# Shaping a minibinder for a MarR family regulator

A tryptophan on one of the target's helices lies against the first helix of a 70-residue minibinder. The target is a MarR family transcriptional regulator from a Rhodospirillaceae bacterium. All structures and binding outcomes here are computed, not measured.

Target sequence: MTAILPDHIGWQLWQASRKWTETFVSRLQVSGYPEITFALANVLGNLDRRAGVRQTLIAERCGLTKQAVGQFLANLENAELVERISDPEDGRAQLVRYTTRGEKFLEIADRIKKEIESEYAEVIGQRNMTLLKQMTAQLAARG

Starting binder: SEYSDALNRLILAARADLSKAKTQADKRAVLREFVKLAKEIFKEPYELQNAKDEVLAEASRRGFEPTKDD

Folding the sequences together gives this model.
Amino acid sequence: MTAILPDHIGWQLWQASRKWTETFVSRLQVSGYPEITFALANVLGNLDRRAGVRQTLIAERCGLTKQAVGQFLANLENAELVERISDPEDGRAQLVRYTTRGEKFLEIADRIKKEIESEYAEVIGQRNMTLLKQMTAQLAARG
Amino acid sequence: SEYSDALNRLILAARADLSKAKTQADKRAVLREFVKLAKEIFKEPYELQNAKDEVLAEASRRGFEPTKDD
């Protein structure tokens, strides 16, 4: 059973991505968010900073079903990272927005992402890091 | 770390199974099997929840509509 060859690009991209994710989530957890998962962080990153946003638009932005986003949002509410408010343009609808703790989380998450990128640049060099970002973006866009 | 390697393989297997899953029931079965296997390997609640959330998100990208039991 040789499920994945260690030296092909698919495996290398998968391993690098998983290592990045592990580092990001671990540092968020150590920074005061032990409840966070990568999926929760991704959903949280798809709200608007000030106005709040409908759950259906969050699902569209994430590329997830509304049912899955609903479960993730409930977990984020329980973690006090988001809250629901009445839509000022339609008092019967609700918007999801960041709490103060959620806004702080975003600042910490943004800082950690920059730190990891700088650490990668120390390993492979800034020029190679810039090229890697460009090349992976090109590959992800092929379709 | 051991979490990284074992989890990576388990998640990759779940993603391969999800690529073949066509119905809600099939996708739910993949998620449930993943959770069962992950529980045998990882005992820490946050490690297990992080892995489950990732597979749930992957299933959702393929149209999975979870219920309260998922």

In the starting model, the binder's first helix meets target Trp11, Trp14, Arg18 and Glu22. Its third helix runs past target Thr37 and Phe72, and the following loop reaches target Thr65 through Gln71. Each mutant is made from the current lead, initially this starting binder, and compared with it.

## R61K

Is predicted binding enhanced by R61K? No, it is greatly diminished. Binder Arg61, in the third helix, only grazes target Gly63 and Leu64, yet lysine leaves no reliably modelled complex. Both are positively charged, and such light contacts do not explain the loss.

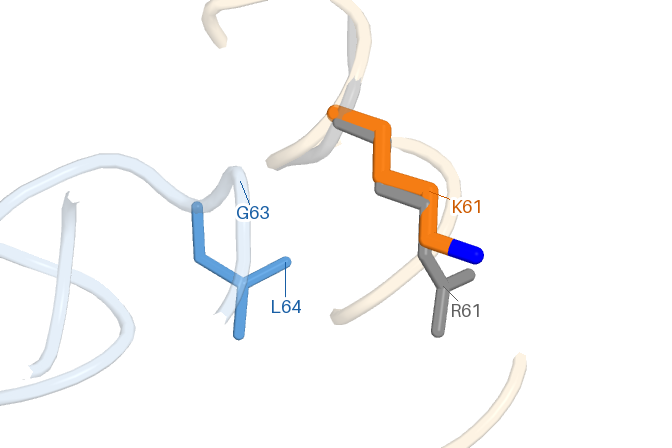
R61K near target Gly63 and Leu64, with the old side chain gray, the new one orange and target residues blue. Throughout, dashed lines are the polar contacts of just the one model drawn; only those that persist from model to model count as bonds in the text.

## A57V

Is A57V likely to hurt the interaction? No, it should help. In the binder's third helix, Ala57 rests against target Phe72, while valine reaches Leu64 too, probably filling a hydrophobic gap. Binder Asp53 and Leu56 also gain contact with target Ala39 and Ala68, respectively. This mutant becomes the current lead.

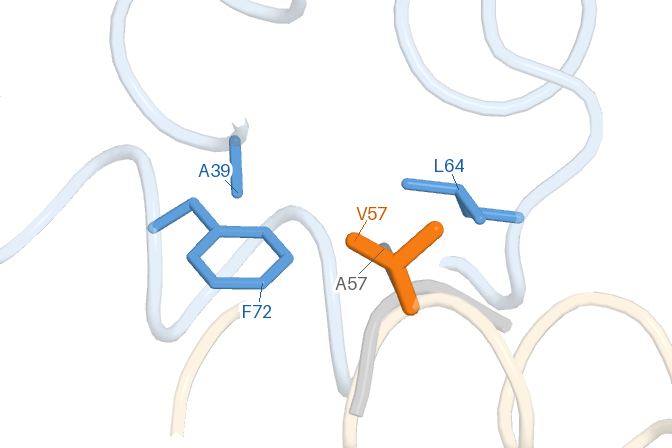
A57V with target Ala39, Leu64 and Phe72.

## D53W

For predicted binding, is D53W an upgrade or a downgrade? A large downgrade. Binder Asp53, in the third helix, hydrogen-bonds to target Thr37 and nestles against Ala39 and Phe72. Tryptophan yields no dependable pose, plausibly because it is too bulky for this space.

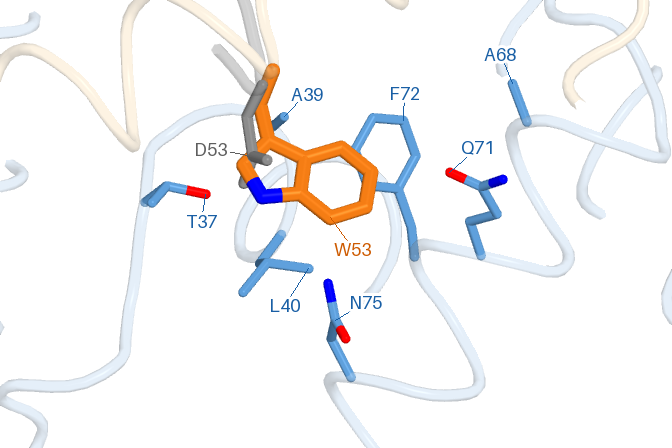
D53W laid onto the earlier design's pose, among target residues including Thr37, Ala39 and Phe72.

## Y3F

Does Y3F enhance predicted binding? No, it is essentially unaltered. Binder Tyr3, in the first helix, just brushes target Glu22, and phenylalanine makes no lasting contact. The hydroxyl seems dispensable, and the current lead stands.

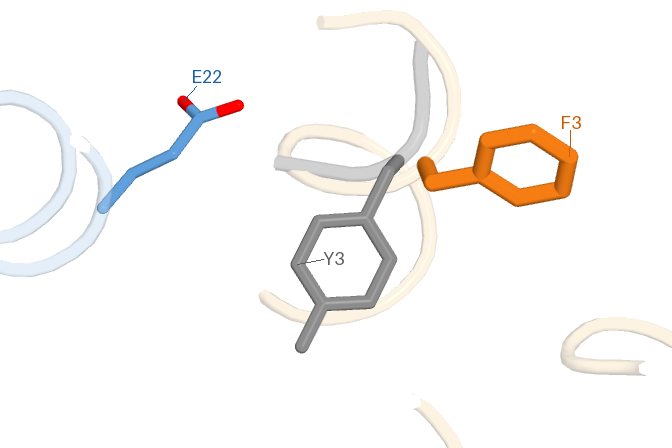
Y3F beside target Glu22.

## K68P

Would you expect K68P to hurt the interaction? No, it probably stays the same. Neither lysine nor proline engages the target from this spot in the binder's tail, so the lost charge and stiffer backbone appear to matter little. The edit is not kept.

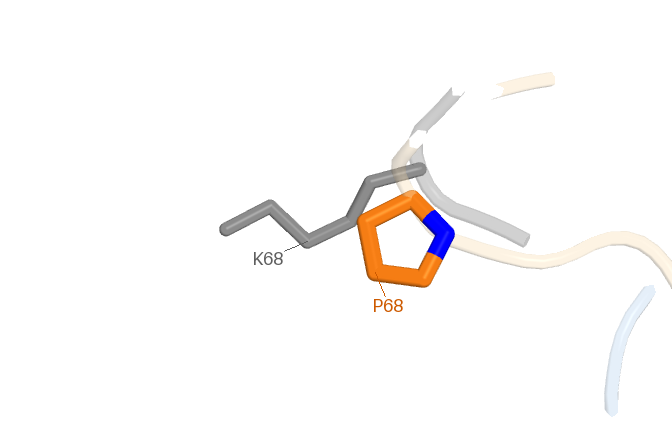
K68P, with no target residue close enough to draw.

## E54G

Is E54G a predicted upgrade or downgrade? A downgrade. Glycine removes the salt bridge from Glu54, in the binder's third helix, to target Arg18, and binder Asn8 loses its hydrogen bond to that arginine. The acid likely holds Arg18 in place, although glycine may also loosen the helix.

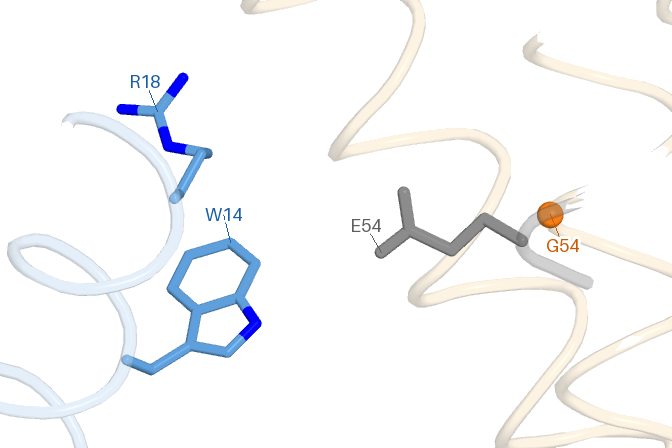
E54G with target Trp14 and Arg18.

## I11Y

Is modelled binding enhanced by I11Y? No, it is diminished. Tyrosine lies against target Trp14 as binder Ile11 does, but Ser1 and Ser4 of the binder lose their hydrogen bonds to target Glu22. The larger ring may nudge the first helix out of position.

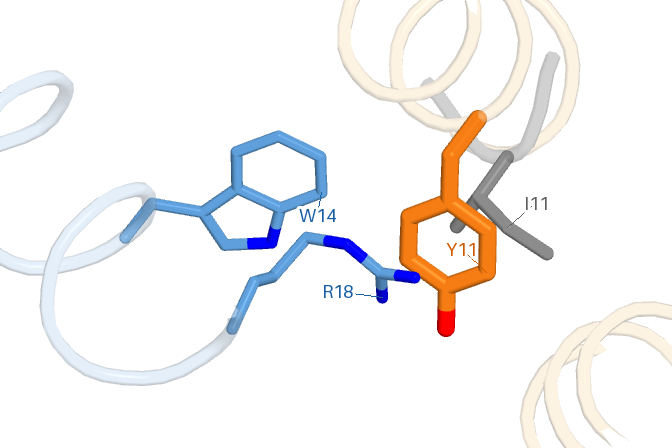
I11Y with target Trp14 and Arg18.

## G63S

Could you tell me whether G63S is likely to hurt the interaction? Yes, it likely does. In the loop after the binder's third helix, glycine and serine both merely skim target Thr65. Elsewhere, binder Tyr46 trades target Gln29 for Pro34 and Glu35, and binder Leu56 leaves target Ala68. The loop may need a backbone shape that glycine adopts most easily.

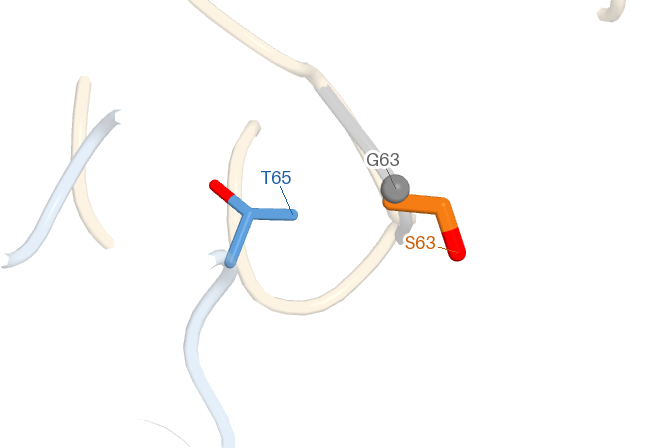
G63S near target Thr65.

## A59V

For predicted binding, is A59V an upgrade or a downgrade? A large upgrade. Neither side chain at this third-helix position holds a target contact. However, binder Asn50 and Glu54 now press against target Phe38, while binder Asn8 loses its packing against target Arg18. Valine may act indirectly, by adjusting how the helix sits. The edit joins A57V in the current lead.

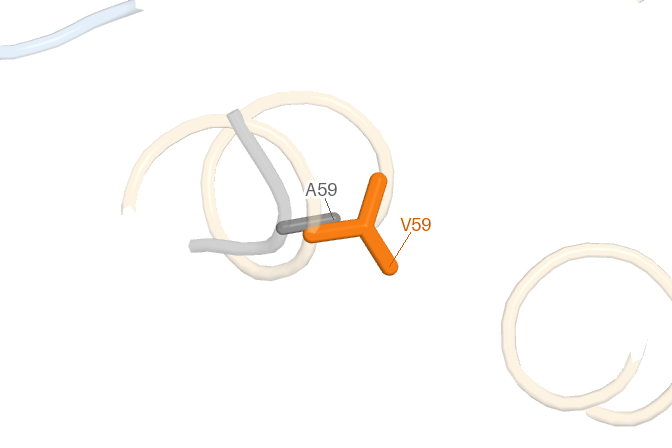
A59V, with no target residue within drawing range.

## Y46R

Does Y46R enhance predicted binding? No, it diminishes it. Binder Tyr46, early in the third helix, lightly touches target Gln29, and arginine only brushes Gln29 and Pro34. Binder Asn50 and Glu54 lose their hold on target Phe38, suggesting that the ring helps seat this end of the helix.

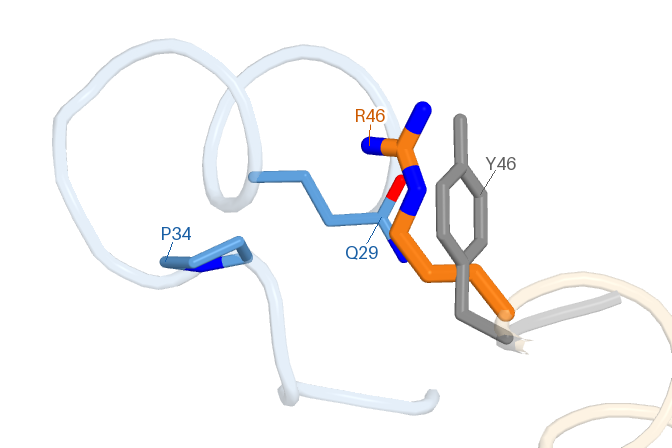
Y46R with target Gln29 and Pro34.

## E33K

Is E33K likely to hurt the interaction? No, it should actually help. This charge reversal lies in the binder's second helix, where neither residue has a stable target contact. Binder Leu7 gains packing against target Phe38, but the contacts do not reveal why. The edit is added to the current lead.

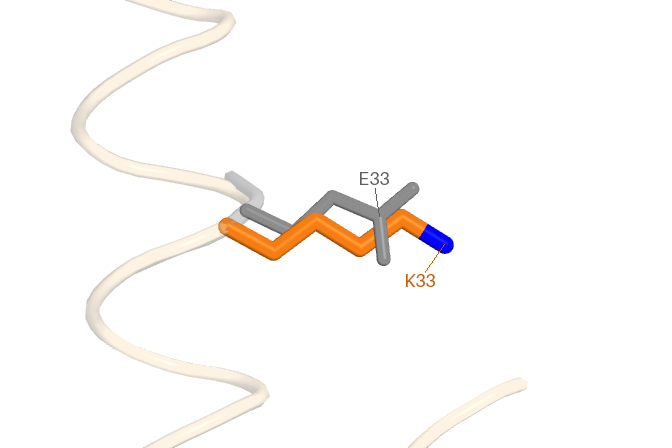
E33K, with no target residue near enough to show.

## G63L

Is G63L an upgrade or a downgrade in the models? A severe downgrade. Where the binder's loop glycine grazes target Thr65, leucine leaves no trustworthy pose. Together with the serine mutant, this suggests that the turn tolerates side chains poorly.

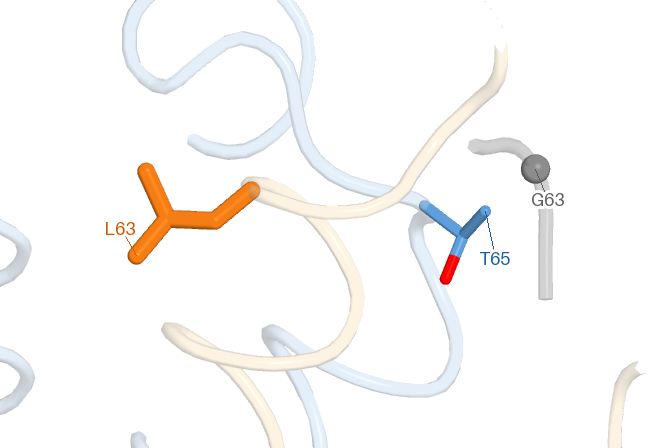
G63L laid onto the earlier design's pose, near target Thr65.

## E65D

Is predicted binding enhanced by E65D? No, it is diminished. Glu65, in the binder's last loop, lies along target Thr65 and Gln67, whereas the shorter aspartate scarcely reaches Gln67. Binder Pro66 and Thr67 also let go of target Gln71. With charge unchanged, length probably matters.

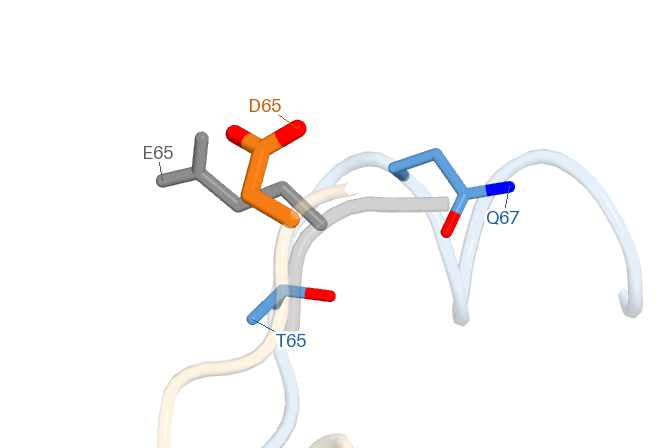
E65D with target Thr65 and Gln67.

## N50Y

Would you expect N50Y to hurt the interaction? Yes, it likely hurts it badly. Asn50, in the binder's third helix, fits against target Thr37 and Phe38 and hydrogen-bonds to the Phe38 backbone. Tyrosine keeps Thr37 and reaches Val25, but gives up Phe38 and that bond. The binder's first helix also changes its contacts with target Arg18. A compact amide seems better suited to this stretch of backbone.

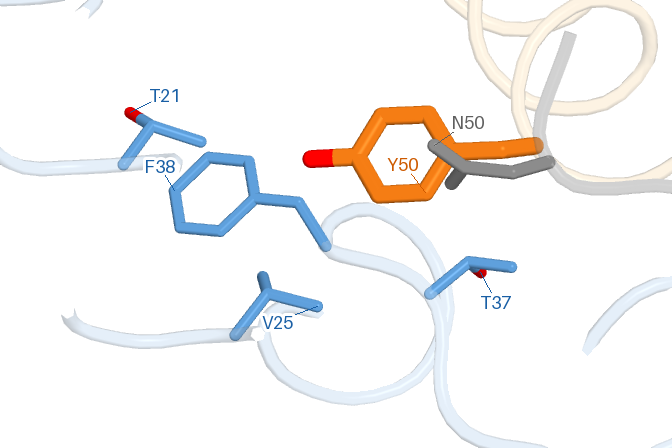
N50Y with target Thr21, Val25, Thr37 and Phe38.

## L12I

For predicted binding, is L12I an upgrade or a downgrade? Neither; it is a sideways move. From the binder's first helix, both isomers lie against target Trp11 and Trp14, which apparently accept either branching pattern. Leucine stays.

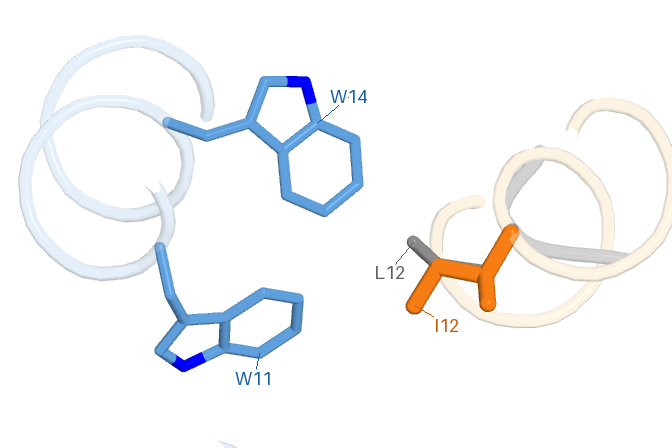
L12I with target Trp11 and Trp14.

## L7E

Does L7E enhance modelled binding? No, it is greatly diminished. Leu7, in the binder's first helix, covers target Phe38, while glutamate finds no steady partner. Binder Asn50 also loses its packing there, and binder Tyr46 loses hydrogen bonds to target Gln29 and the Ile36 backbone. A charge probably suits this hydrophobic spot poorly.

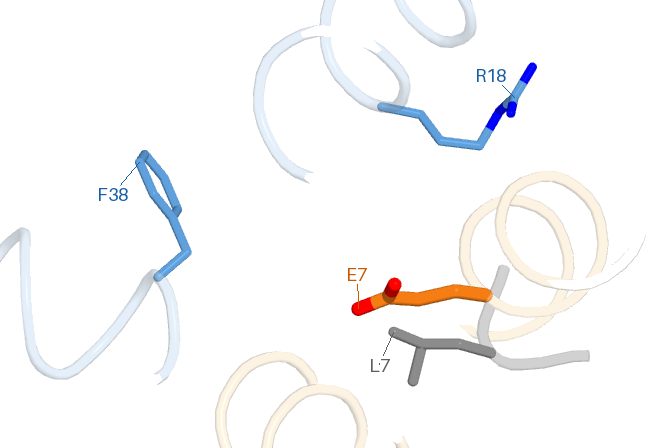
L7E with target Arg18 and Phe38.

## I11V

Is I11V likely to hurt the interaction? No, it probably stays the same. Binder Ile11 leans on target Trp14, and the smaller valine only skims Trp14 and Arg18. Given the tyrosine mutant, this first-helix position seems to accept trimming more readily than added bulk. Isoleucine is retained.

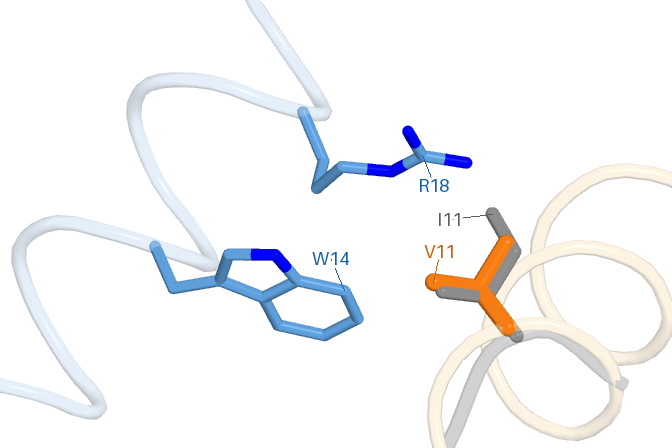
I11V with target Trp14 and Arg18.

## F64W

Is F64W a predicted upgrade or downgrade? A downgrade. Phe64, in the binder's last loop, hydrogen-bonds through its backbone to target Thr65. Tryptophan loses that bond, and binder Pro66 and Thr67 disengage from target Gln71. The bigger ring may reshape the loop.

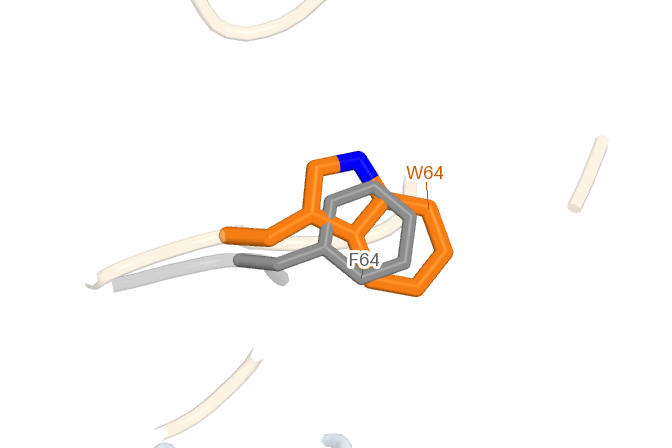
F64W, with no target residue close enough to draw.

## What the predictions favor

The best design carries E33K, A57V and A59V. It is predicted to bind far better than the start, with a confidently modelled interface.

Final binder: SEYSDALNRLILAARADLSKAKTQADKRAVLRKFVKLAKEIFKEPYELQNAKDEVLVEVSRRGFEPTKDD

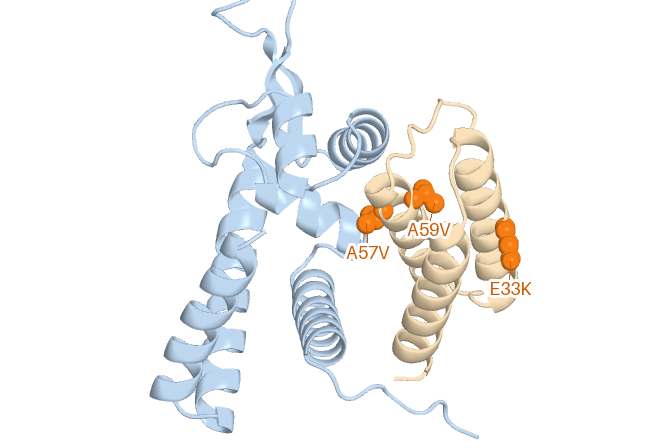
The final complex, with the target pale blue, the binder pale orange and side chains that differ from the start as orange spheres.

The predictions favor aliphatic side chains against the target's aromatic rings: binder Leu7 on Phe38, Val57 on Phe72 and Leu64, isoleucine or valine at position 11 beside Trp14, and leucine or isoleucine at position 12 beside Trp11 and Trp14.

Around these, they favor well-fitted polar groups: binder Asn50 for the target's Phe38 backbone, Asp53 for Thr37, Glu54 for Arg18 and Tyr46 for Gln29. Binder Arg61, Gly63, Phe64 and Glu65 are best retained near the target's Thr65 loop. Val59 and Lys33 of the binder are favored despite making no steady target contact.

The models argue against large aromatics at binder positions 11, 50 and 53, a negative charge at 7, and stripping the acid from 54. Even conservative swaps at 61, 64 and 65 weaken predicted binding, as does either side chain tried at 63.